Target, deacetoxycephalosporin C synthase from Amycolatopsis lactamdurans (Fe2OG dioxygenase domain): DCEPLLRLRYFPEVPEDRVAEEQPLRMAPHYDLSIVTLIHQTPCANGFVSLQVEVDGSYVDIPAQPGAVLVFCGAVATLVADGAIKAPKHHVAAPGADKRVGSSRTSSVFFLRP

Starting antibody Fv: VH: EVQLVESGGGLVQPGGSLRLSCAASGFTLRYYKMHWVRQAPGKGLEWVGWIDVNDGDTDYADSVKGRFTISADTSKNTAYLQMNSLRAEDTAVYYCAREYFGLDYWGQGTLVTVSS VL: DIQMTQSPSSLSASVGDRVTITCRASQDNPFDFAWYQQKPGKAPKLLIYSDDKLQSGVPSRFSGSGSGTDFTLTISSLQPEDFATYYCQQDYLYRYTFGQGTKVEIK

In silico complex, binder last:
């Protein structure tokens, strides 16, 4: 029925040579192919927020909160709900030069899959 | 300035193999899905497949599954399309494209001709 | 996989005309829809993403609309540089399908 997947991800401090990229990303926009996705993330030491979710064509920060687990709906939930529940697009952004130092972060991502 | 440059196209006999390259500049390939899309002469666009370069996941159109393999070399910032068991109907211009919102950057394509 | 039926297959119109191209998906698509322009001998160019969002650098005379099974690209006032073939494209669980294309010819 369900096939859970846990991924542990480390995002190191952004190297200086990536700061000049036109669209600096650590992970490109996507929706998840899960039923639901649970995310626990550590904050960047410098306060930069990498995880963002798309709302009406714009990205909104999802900052790390101590003790909080973020819940995303996946594409399977969208299909079961006949489109009434959207799988939000999200990405992991990379900071510019002023926030490069101290930008490392980690996340633990649990995918509940069918 | 994002750029994608395909290479490796040419004339090949049916049953043969060919490897296409897609060299990327202006962005880091690792963080994107990269697509191959082909267009037979005088025909429309046909999605071939993609690779999520970060985790290595791939998916393919049914017409090429089992014959084509998409891969990437992050140290060269380059994606590849390995085409095996080529058929005449595989004759097309092959484009690589980056996925952001939609396929926002495309190469200019490389022609593959499968003919005796 | 979802099939895309694009109509018309070709059309002729005058500069200044309003042009409408439609795509119909074989089943309801709650995910993303996009439109591309391709001029002869060139790679496709993204016009519209996420159903109705205009790609950067694309003139505002282009607009997208629709949902579910029926999607429309509109050119509000056709210009000579809009002579091209237009393709719709849908994303259903990361499986991608293009419509057959609509060729727009300027009278």
């Amino acid at each position: 029925d369900c096939e859970p997947l846990l991924r542990l991800r480390y995002f190191p401090e952004v190297p200086e040579d990536r700061v000049a990229e036109e669209q600096p990303l650590r992970m490109a926009p996507h929706y998840d192919l899960s039923i639901v996705t649970l995310i626990h993330q550590t904050p960047c030491a410098n306060g930069f927020v990498s995880l963002q979710v798309e709302v009406d064509g714009s990205y909104v920060d999802i900052p790390a909160q101590p003790g909080a687990v973020l819940v995303f709906c996946g594409a399977v939930a969208t299909l079961v709900a006949d489109g009434a529940i959207k799988a939000p697009k999200h990405h992991v952004a990379a900071p510019g030069a002023d926030k490069r130092v101290g930008s490392s972060r980690t996340s633990s991502v649990f995918f509940l899959r069918p | 300035e994002v750029q994608l440059v395909e290479s490796g196209g040419g004339l090949v006999q049916p049953g043969g193999s060919l490897r296409l390259s897609c060299a990327a500049s202006g962005f880091t390939l690792r963080y994107y899905k990269m697509h191959w899309v082909r267009q037979a002469p005088g025909k429309g666009l046909e999605w071939v497949g993609w690779i999520d370069v970060n985790d290595g996941d791939t998916d393919y159109a049914d017409s090429v599954k089992g014959r084509f393999t998409i891969s990437a070399d992050t140290s060269k910032n380059t994606a590849y399309l390995q085409m095996n068991s080529l058929r005449a109907e595989d004759t097309a211009v092959y484009y690589c494209a980056r996925e952001y919102f939609g396929l926002d950057y495309w190469g200019q394509g490389t022609l593959v001709t499968v003919s005796s | 996989d979802i099939q895309m039926t694009q109509s018309p297959s070709s059309l002729s119109a005058s500069v200044g005309d309003r042009v409408t191209i439609t795509c119909r998906a074989s089943q309801d698509n709650p995910f993303d829809f996009a439109w591309y322009q391709q001029k002869p001998g060139k790679a496709p160019k993204l016009l519209i993403y996420s159903d109705d969002k205009l790609q950067s650098g694309v003139p505002s005379r282009f607009s997208g609309s629709g949902s579910g099974t029926d999607f429309t690209l509109t050119i509000s006032s056709l210009q000579p540089e809009d002579f091209a073939t237009y393709y719709c494209q849908q994303d259903y669980l990361y499986r991608y399908t293009f419509g057959q294309g609509t060729k727009v010819e300027i009278k």

The site is mostly loops, including the stretch from Glu21 to Leu33, with a helical patch at Ala75, Thr78 and Leu79. Binder residues carry H: for the heavy chain or L: for the light, and target residues have no prefix. Numbering is sequential along each chain. Every structure and outcome here is computed, and none comes from an assay. Each candidate is built on the current lead, initially the starting Fv, and compared with it.

In CDR-L3, L:Tyr92 rests on Leu79, while L:Tyr94 hydrogen-bonds to Tyr31 and packs against it and Leu33. With L:Tyr92Pro/L:Tyr94Gln, would binding get stronger? No, it is predicted to weaken sharply, and no reliable pose emerges. Losing both rings probably costs packing, and proline may distort the loop.

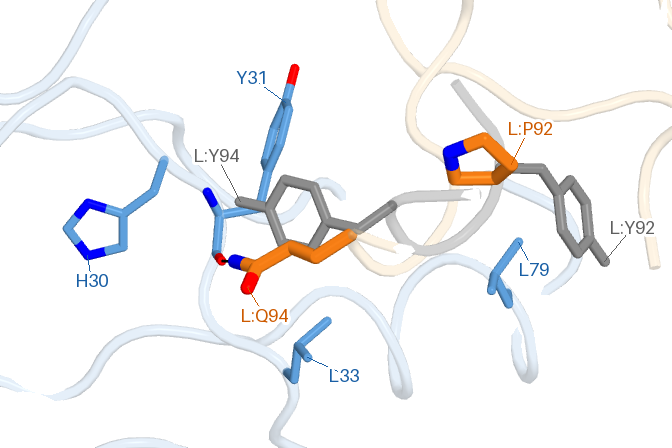
L:Tyr92Pro/L:Tyr94Gln near Tyr31, Leu33 and Leu79, with old side chains gray, new ones orange and target residues blue. Only one of the repeated predictions is pictured each time, with dashes for its possible hydrogen bonds; a bond that most other predictions lack is treated as absent in the text.

H:Tyr31 lies against Arg18, Leu25 and Arg26 and bonds backbone to backbone with Ala28. L:Pro30 touches Thr78, and its backbone bonds to Lys86. Should we worry about H:Tyr31Phe/L:Pro30Ala? Yes, predicted binding worsens and the pose is uncertain. Either the hydroxyl or proline's rigidity could matter.

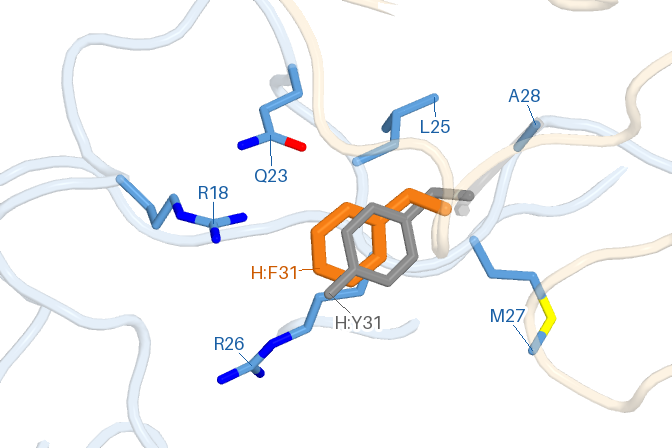
H:Tyr31Phe near Arg18, Leu25, Arg26 and Ala28.

H:Asp55 forms a salt bridge with Arg7, and L:Phe31 nestles among Tyr31, Ala75, Thr78 and Leu79. H:Asp55Arg/L:Phe31Leu: keep or toss? Toss, since modelled binding worsens, with no dependable placement. Charge repulsion at Arg7 and poorer filling of the hydrophobic patch are both plausible causes.

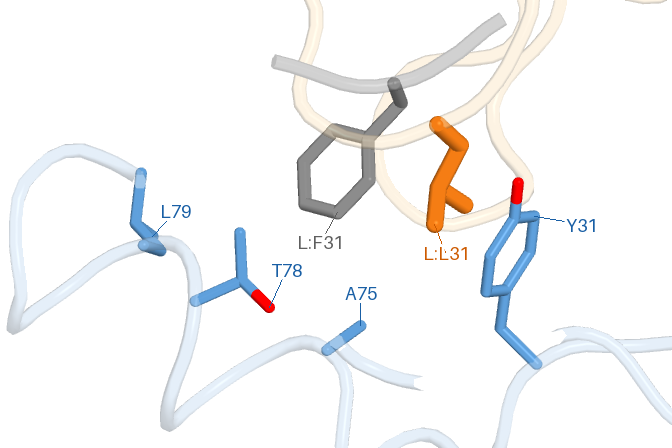
L:Phe31Leu near Tyr31, Ala75, Thr78 and Leu79.

H:Lys33, in CDR-H1, only grazes His30. Would H:Lys33Trp disrupt binding? Yes, predicted binding falls and the pose becomes unclear. So faint an original contact offers little explanation.

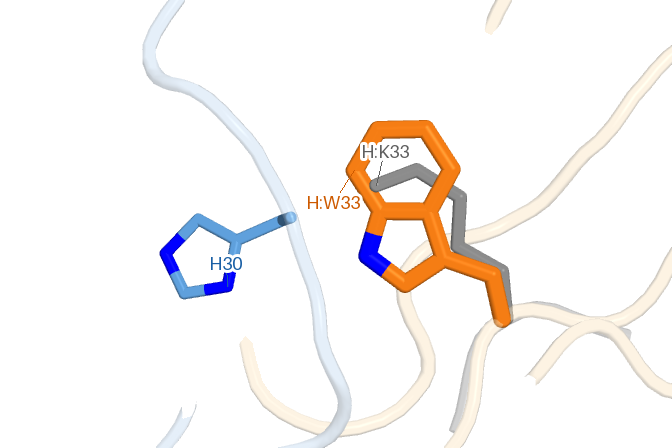
H:Lys33Trp near His30.

L:Asp91 packs against Tyr31 and hydrogen-bonds to it. If the binder carried L:Asp91Thr, would it hold tighter? No, it is expected to weaken, and its position is unresolved. Threonine may be a poor substitute for a carboxylate accepting the tyrosine's hydrogen bond.

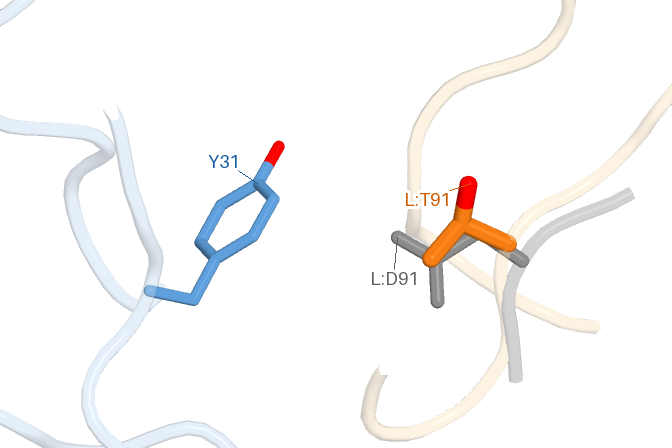
L:Asp91Thr near Tyr31.

H:Thr28, in CDR-H1, hydrogen-bonds to Glu21. Is H:Thr28Ser cause for concern? No, it seems to leave predicted binding alone. Serine only brushes Glu21, suggesting that this bond contributes little. Threonine stays.

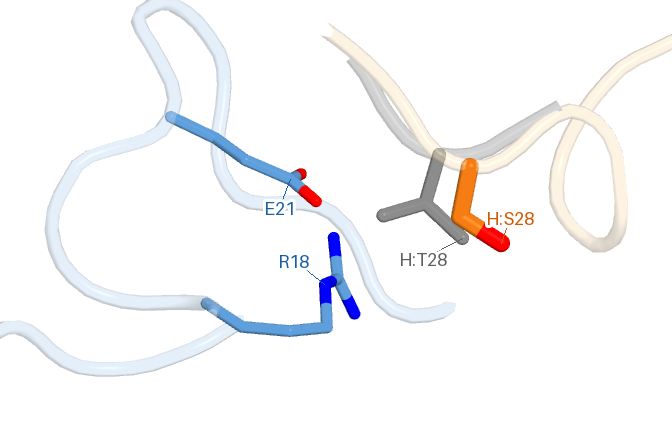
H:Thr28Ser near Arg18 and Glu21.

H:Tyr32 bonds to the Gln23 backbone and packs on Leu25 and Ala28. L:Pro30 meets Thr78 and Lys86, L:Leu93 meets Leu33 and Leu79, and L:Tyr94 holds Tyr31 and Leu33. Is H:Tyr32Asp/L:Pro30Val/L:Leu93Trp/L:Tyr94Thr one to keep or toss? Toss, as computed binding drops steeply and no credible pose remains. With several contact residues reshaped together, none can be singled out.

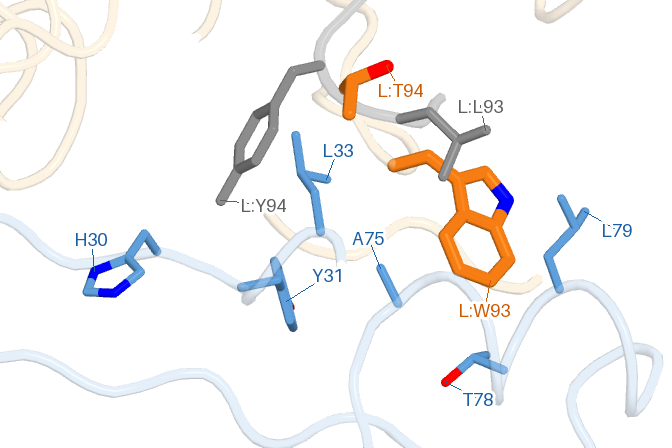
L:Leu93Trp/L:Tyr94Thr near Tyr31, Leu33 and Leu79.

H:Phe101, in CDR-H3, packs against Pro29, Tyr59 and Lys89, and L:Asp91 bonds to Tyr31. H:Lys33 skims His30, as L:Lys53 does Asp56 and Gly57. Would H:Lys33Trp/H:Phe101Arg/L:Lys53Asn/L:Asp91Glu disrupt binding? No, it enhances predicted binding and becomes the current lead.

H:Arg101 still packs on Tyr59 and adds a hydrogen bond to the Gly57 backbone, while neighboring H:Tyr100 gains His91. L:Glu91 preserves the Tyr31 bond. H:Trp33 just grazes Ala28, and L:Asn53 remains peripheral. Arginine's ability to both pack and donate bonds may help, but no swap is isolated. The tryptophan, unfavorable alone, may be a passenger or may depend on its companions.

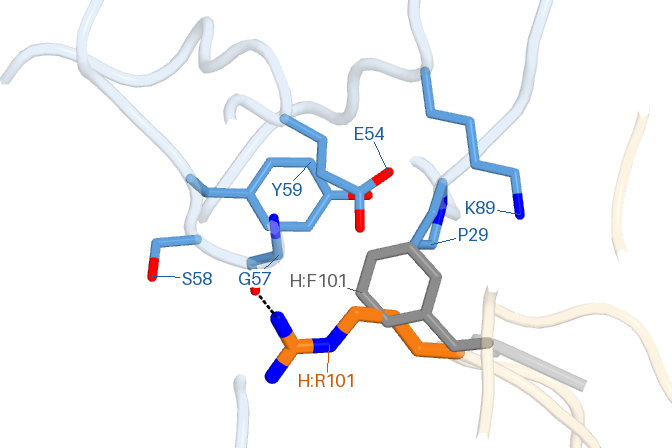
H:Phe101Arg near Pro29, Gly57, Tyr59 and Lys89.

L:Leu93 now packs on Leu79 and bonds to Tyr31 through its backbone. Would L:Leu93Asp strengthen binding? No, the prediction is far weaker, without a trustworthy pose. A charge probably sits badly against this hydrophobic surface.

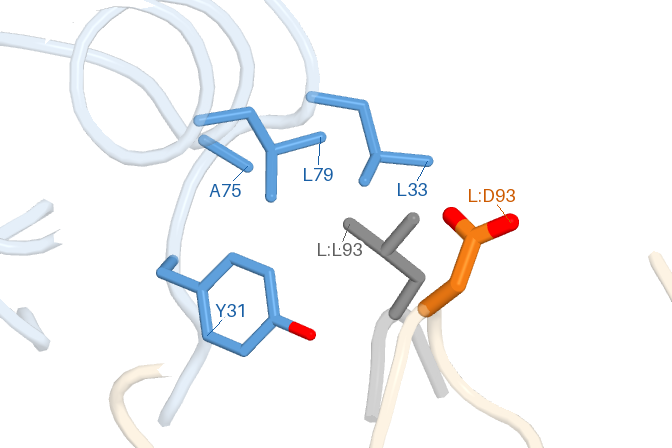
L:Leu93Asp laid onto the earlier design's pose, near Tyr31, Leu33 and Leu79.

H:Tyr105, in CDR-H3, has no lasting contact with the target. Should H:Tyr105Met worry us? No, modelled binding is about the same. Methionine also makes no steady contact, and although the H:Tyr100 contact with His91 and the H:Arg101 bond to Gly57 disappear, neither seems essential. The swap is not adopted.

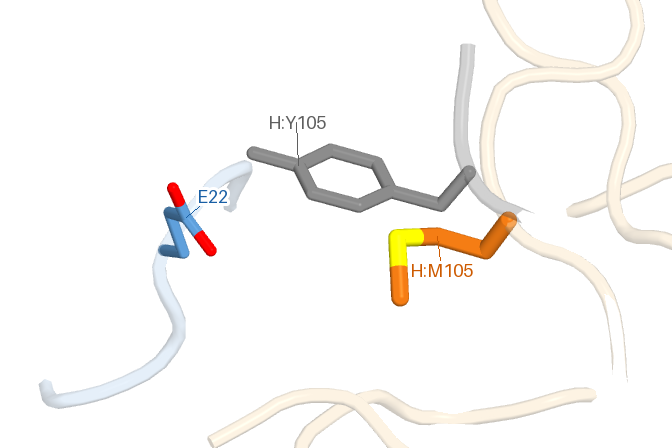
H:Tyr105Met near Glu22.

L:Asp52, in CDR-L2, makes no steady target contact. L:Asp52Asn: keep or toss? Keep, because predicted binding improves, making this the current lead. Asparagine makes no steady contact either, though L:Pro30 gains packing on Gly83. Contacts do not readily explain the gain, but removing a negative charge from a loop facing Glu54 and Asp56 may help.

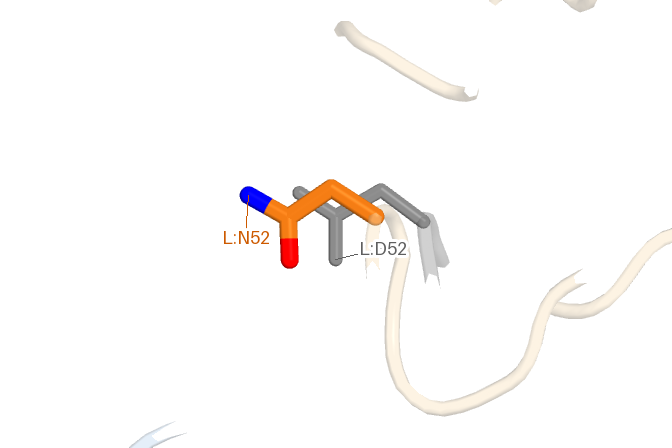
L:Asp52Asn, with no target residue close enough to draw.

H:Tyr100 packs against Gln23, Leu25, Pro29, Tyr59 and His91, and H:Arg101 engages Gly57 and Tyr59. L:Ser50 bonds to Glu54, and L:Tyr94 holds Tyr31 and Leu33. Would H:Tyr100Glu/H:Arg101Thr/L:Ser50Met/L:Tyr94Leu disrupt binding? Yes, severely in the prediction, which yields no convincing pose. Losing the broad packing of H:Tyr100 is one likely cause among several.

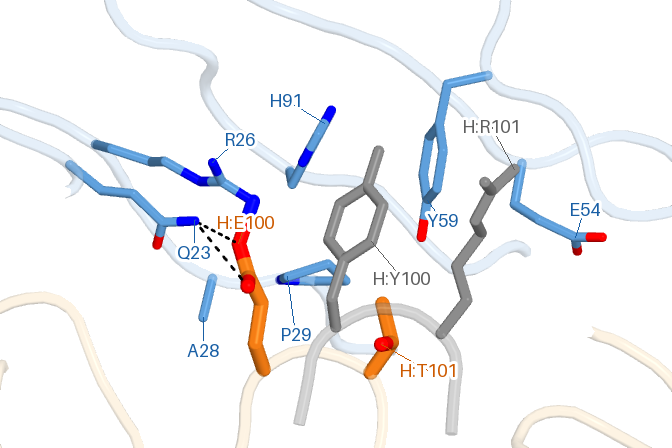
H:Tyr100Glu/H:Arg101Thr near Gln23, Pro29, Tyr59 and His91.

L:Glu91 leans on Tyr31 and hydrogen-bonds to it. If the binder carried L:Glu91Met, would binding get stronger? No, it is computed to be much weaker, and the pose is in doubt. Methionine has similar length but no carboxylate. Together with the threonine result, this suggests that the position needs a strong hydrogen-bond acceptor.

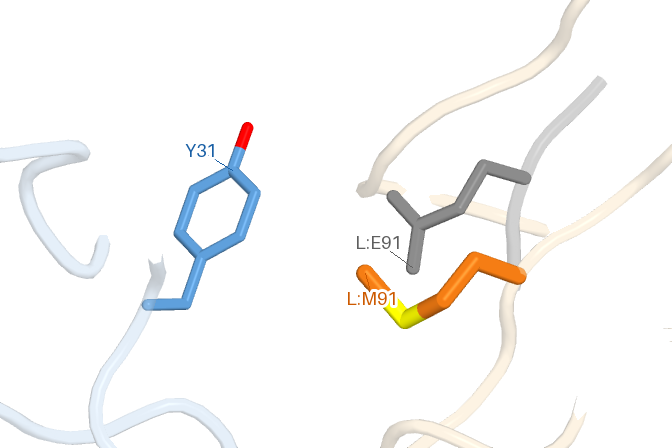
L:Glu91Met near Tyr31.

H:Tyr32 bonds to the Gln23 backbone and rests on Leu25, while L:Ser50 bonds to Glu54. Should we fear for binding with H:Tyr32Arg/L:Ser50Lys? No, it is predicted to improve, and this candidate becomes the current lead.

H:Arg32 keeps the tyrosine's contacts, and L:Lys50 packs against Glu54 and forms a salt bridge with it. Glu22 also joins the interface, through packing with H:Val2, a backbone bond with H:Gly26 and a salt bridge with H:Arg98. Both swaps add positive charge near acidic residues, a plausible benefit, though their shares cannot be separated.

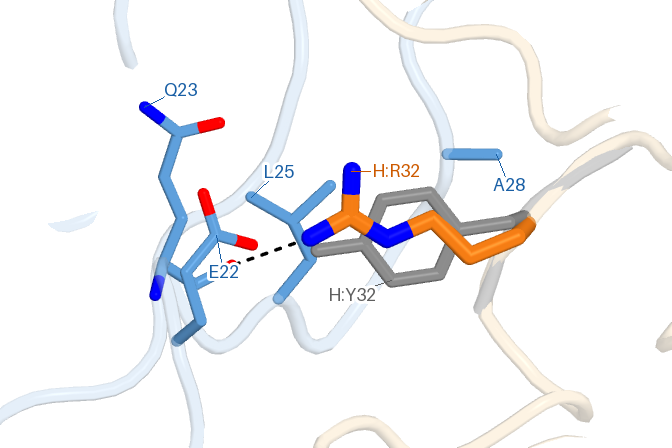
H:Tyr32Arg near Glu22, Gln23 and Leu25.

H:Arg30 has no stable contact, and H:Asn54 barely reaches Arg9. L:Lys50 pairs with Glu54, and L:Asn53 rests on Gly57. Do we keep or toss H:Arg30Glu/H:Asn54Asp/L:Lys50Ser/L:Asn53Lys? Toss, for predicted binding worsens. H:Asp54 gains a salt bridge with Arg9 and L:Lys53 packs on Asp56 and Gly57, while H:Glu30 remains unengaged. However, L:Ser50 scarcely touches Glu54, and the Glu22 contacts vanish. Those losses probably outweigh the gains.

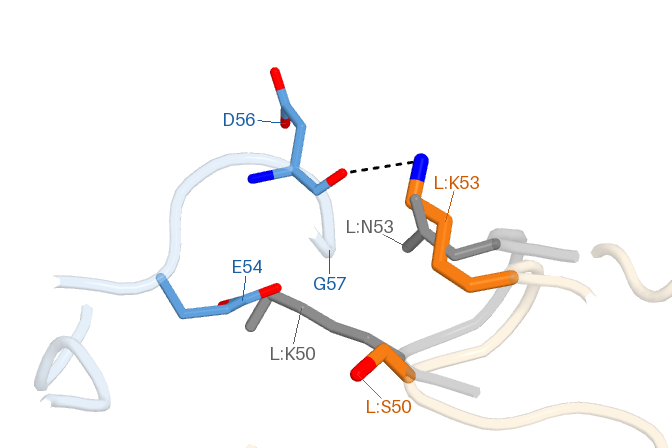
L:Lys50Ser/L:Asn53Lys near Glu54, Asp56 and Gly57.

L:Phe31 sits among Tyr31, Ala75, Thr78 and Leu79, while L:Leu93 touches Leu79 and bonds to Tyr31 through its backbone. Would L:Phe31Trp/L:Leu93Ile disrupt binding? No, computed binding looks undisturbed, and the current lead stands. Tryptophan keeps the packing and adds a hydrogen bond to Tyr31, while isoleucine keeps Leu79 but loses the backbone bond. Elsewhere, L:Pro30 trades its Lys86 bond for packing, and L:Lys50 reaches Asp56. Retaining hydrophobic bulk seems sufficient here.

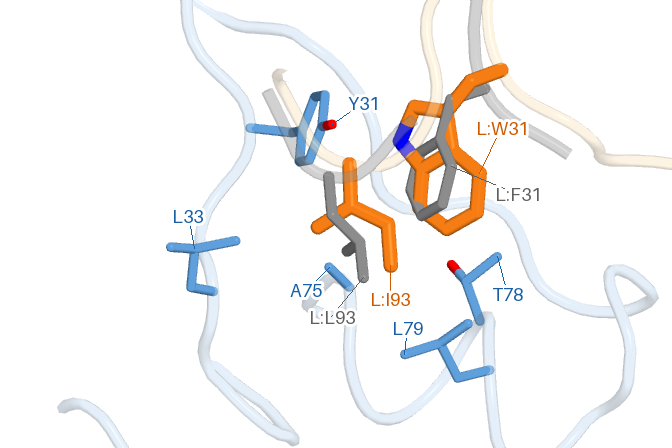
L:Phe31Trp/L:Leu93Ile near Tyr31, Ala75, Thr78 and Leu79.

Beside L:Phe31 and its hydrophobic patch, L:Asp32 forms a salt bridge with Lys89. Would L:Phe31Leu/L:Asp32Lys tighten binding? No, it is predicted to weaken greatly, with no well-defined pose. Lysine likely repels Lys89, and leucine may underfill the patch, though neither swap is tested alone.

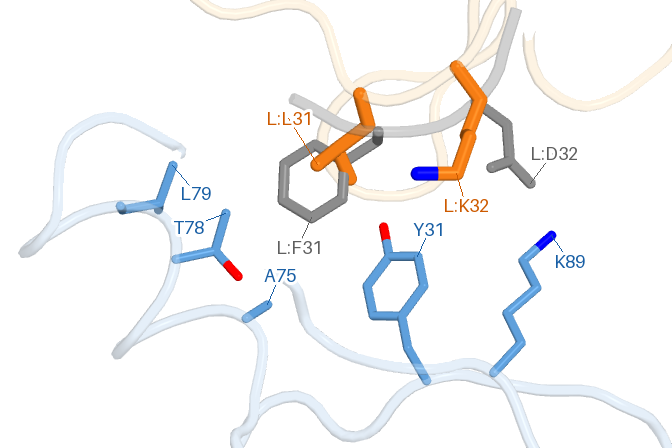
L:Phe31Leu/L:Asp32Lys laid onto the earlier design's pose, near Tyr31, Leu79 and Lys89.

The best design overall carries H:Tyr32Arg/H:Lys33Trp/H:Phe101Arg/L:Ser50Lys/L:Asp52Asn/L:Lys53Asn/L:Asp91Glu. It is predicted to bind far better than the start, and its interface is modelled with confidence.

Its sequence: VH: EVQLVESGGGLVQPGGSLRLSCAASGFTLRYRWMHWVRQAPGKGLEWVGWIDVNDGDTDYADSVKGRFTISADTSKNTAYLQMNSLRAEDTAVYYCAREYRGLDYWGQGTLVTVSS VL: DIQMTQSPSSLSASVGDRVTITCRASQDNPFDFAWYQQKPGKAPKLLIYKDNNLQSGVPSRFSGSGSGTDFTLTISSLQPEDFATYYCQQEYLYRYTFGQGTKVEIK

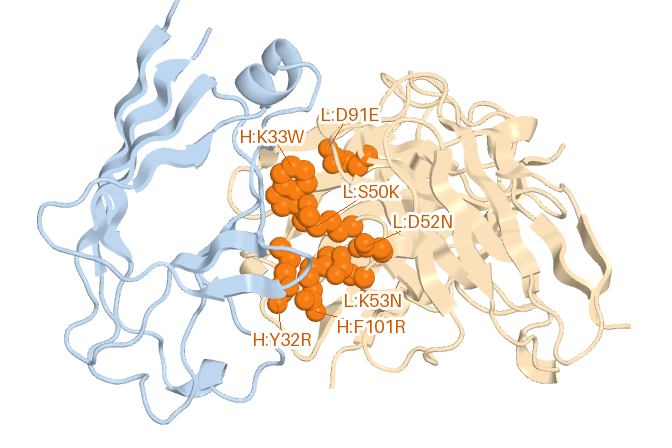
The whole final complex, with the target pale blue, the binder pale orange and side chains that differ from the start as orange spheres.

The predictions favor a light chain that closely surrounds target Tyr31 and the neighboring hydrophobic patch. The clearest needs are a carboxylate at L:91 and a hydrophobic side chain at L:93. They also favor an aromatic ring at L:31 and retention of L:Pro30 and L:Tyr94, with H:Tyr31 and H:Tyr100 packing along the target's loop around Leu25, although that evidence comes from combined swaps.

Around this core, the predictions favor complementary charge: lysine at L:50 for Glu54, H:Arg98 for Glu22, and acids at L:32 and H:99 for Lys89. Arginine appears to suit H:32 and H:101, where it can both pack and bond to the target's backbone, and neutral asparagine is preferred to aspartate at L:52. H:28 and H:105 show some latitude. The changes to avoid are removing the L:91 carboxylate, putting an acid against Leu79, shrinking the contacting aromatics, and facing Lys89 or Arg7 with another positive charge.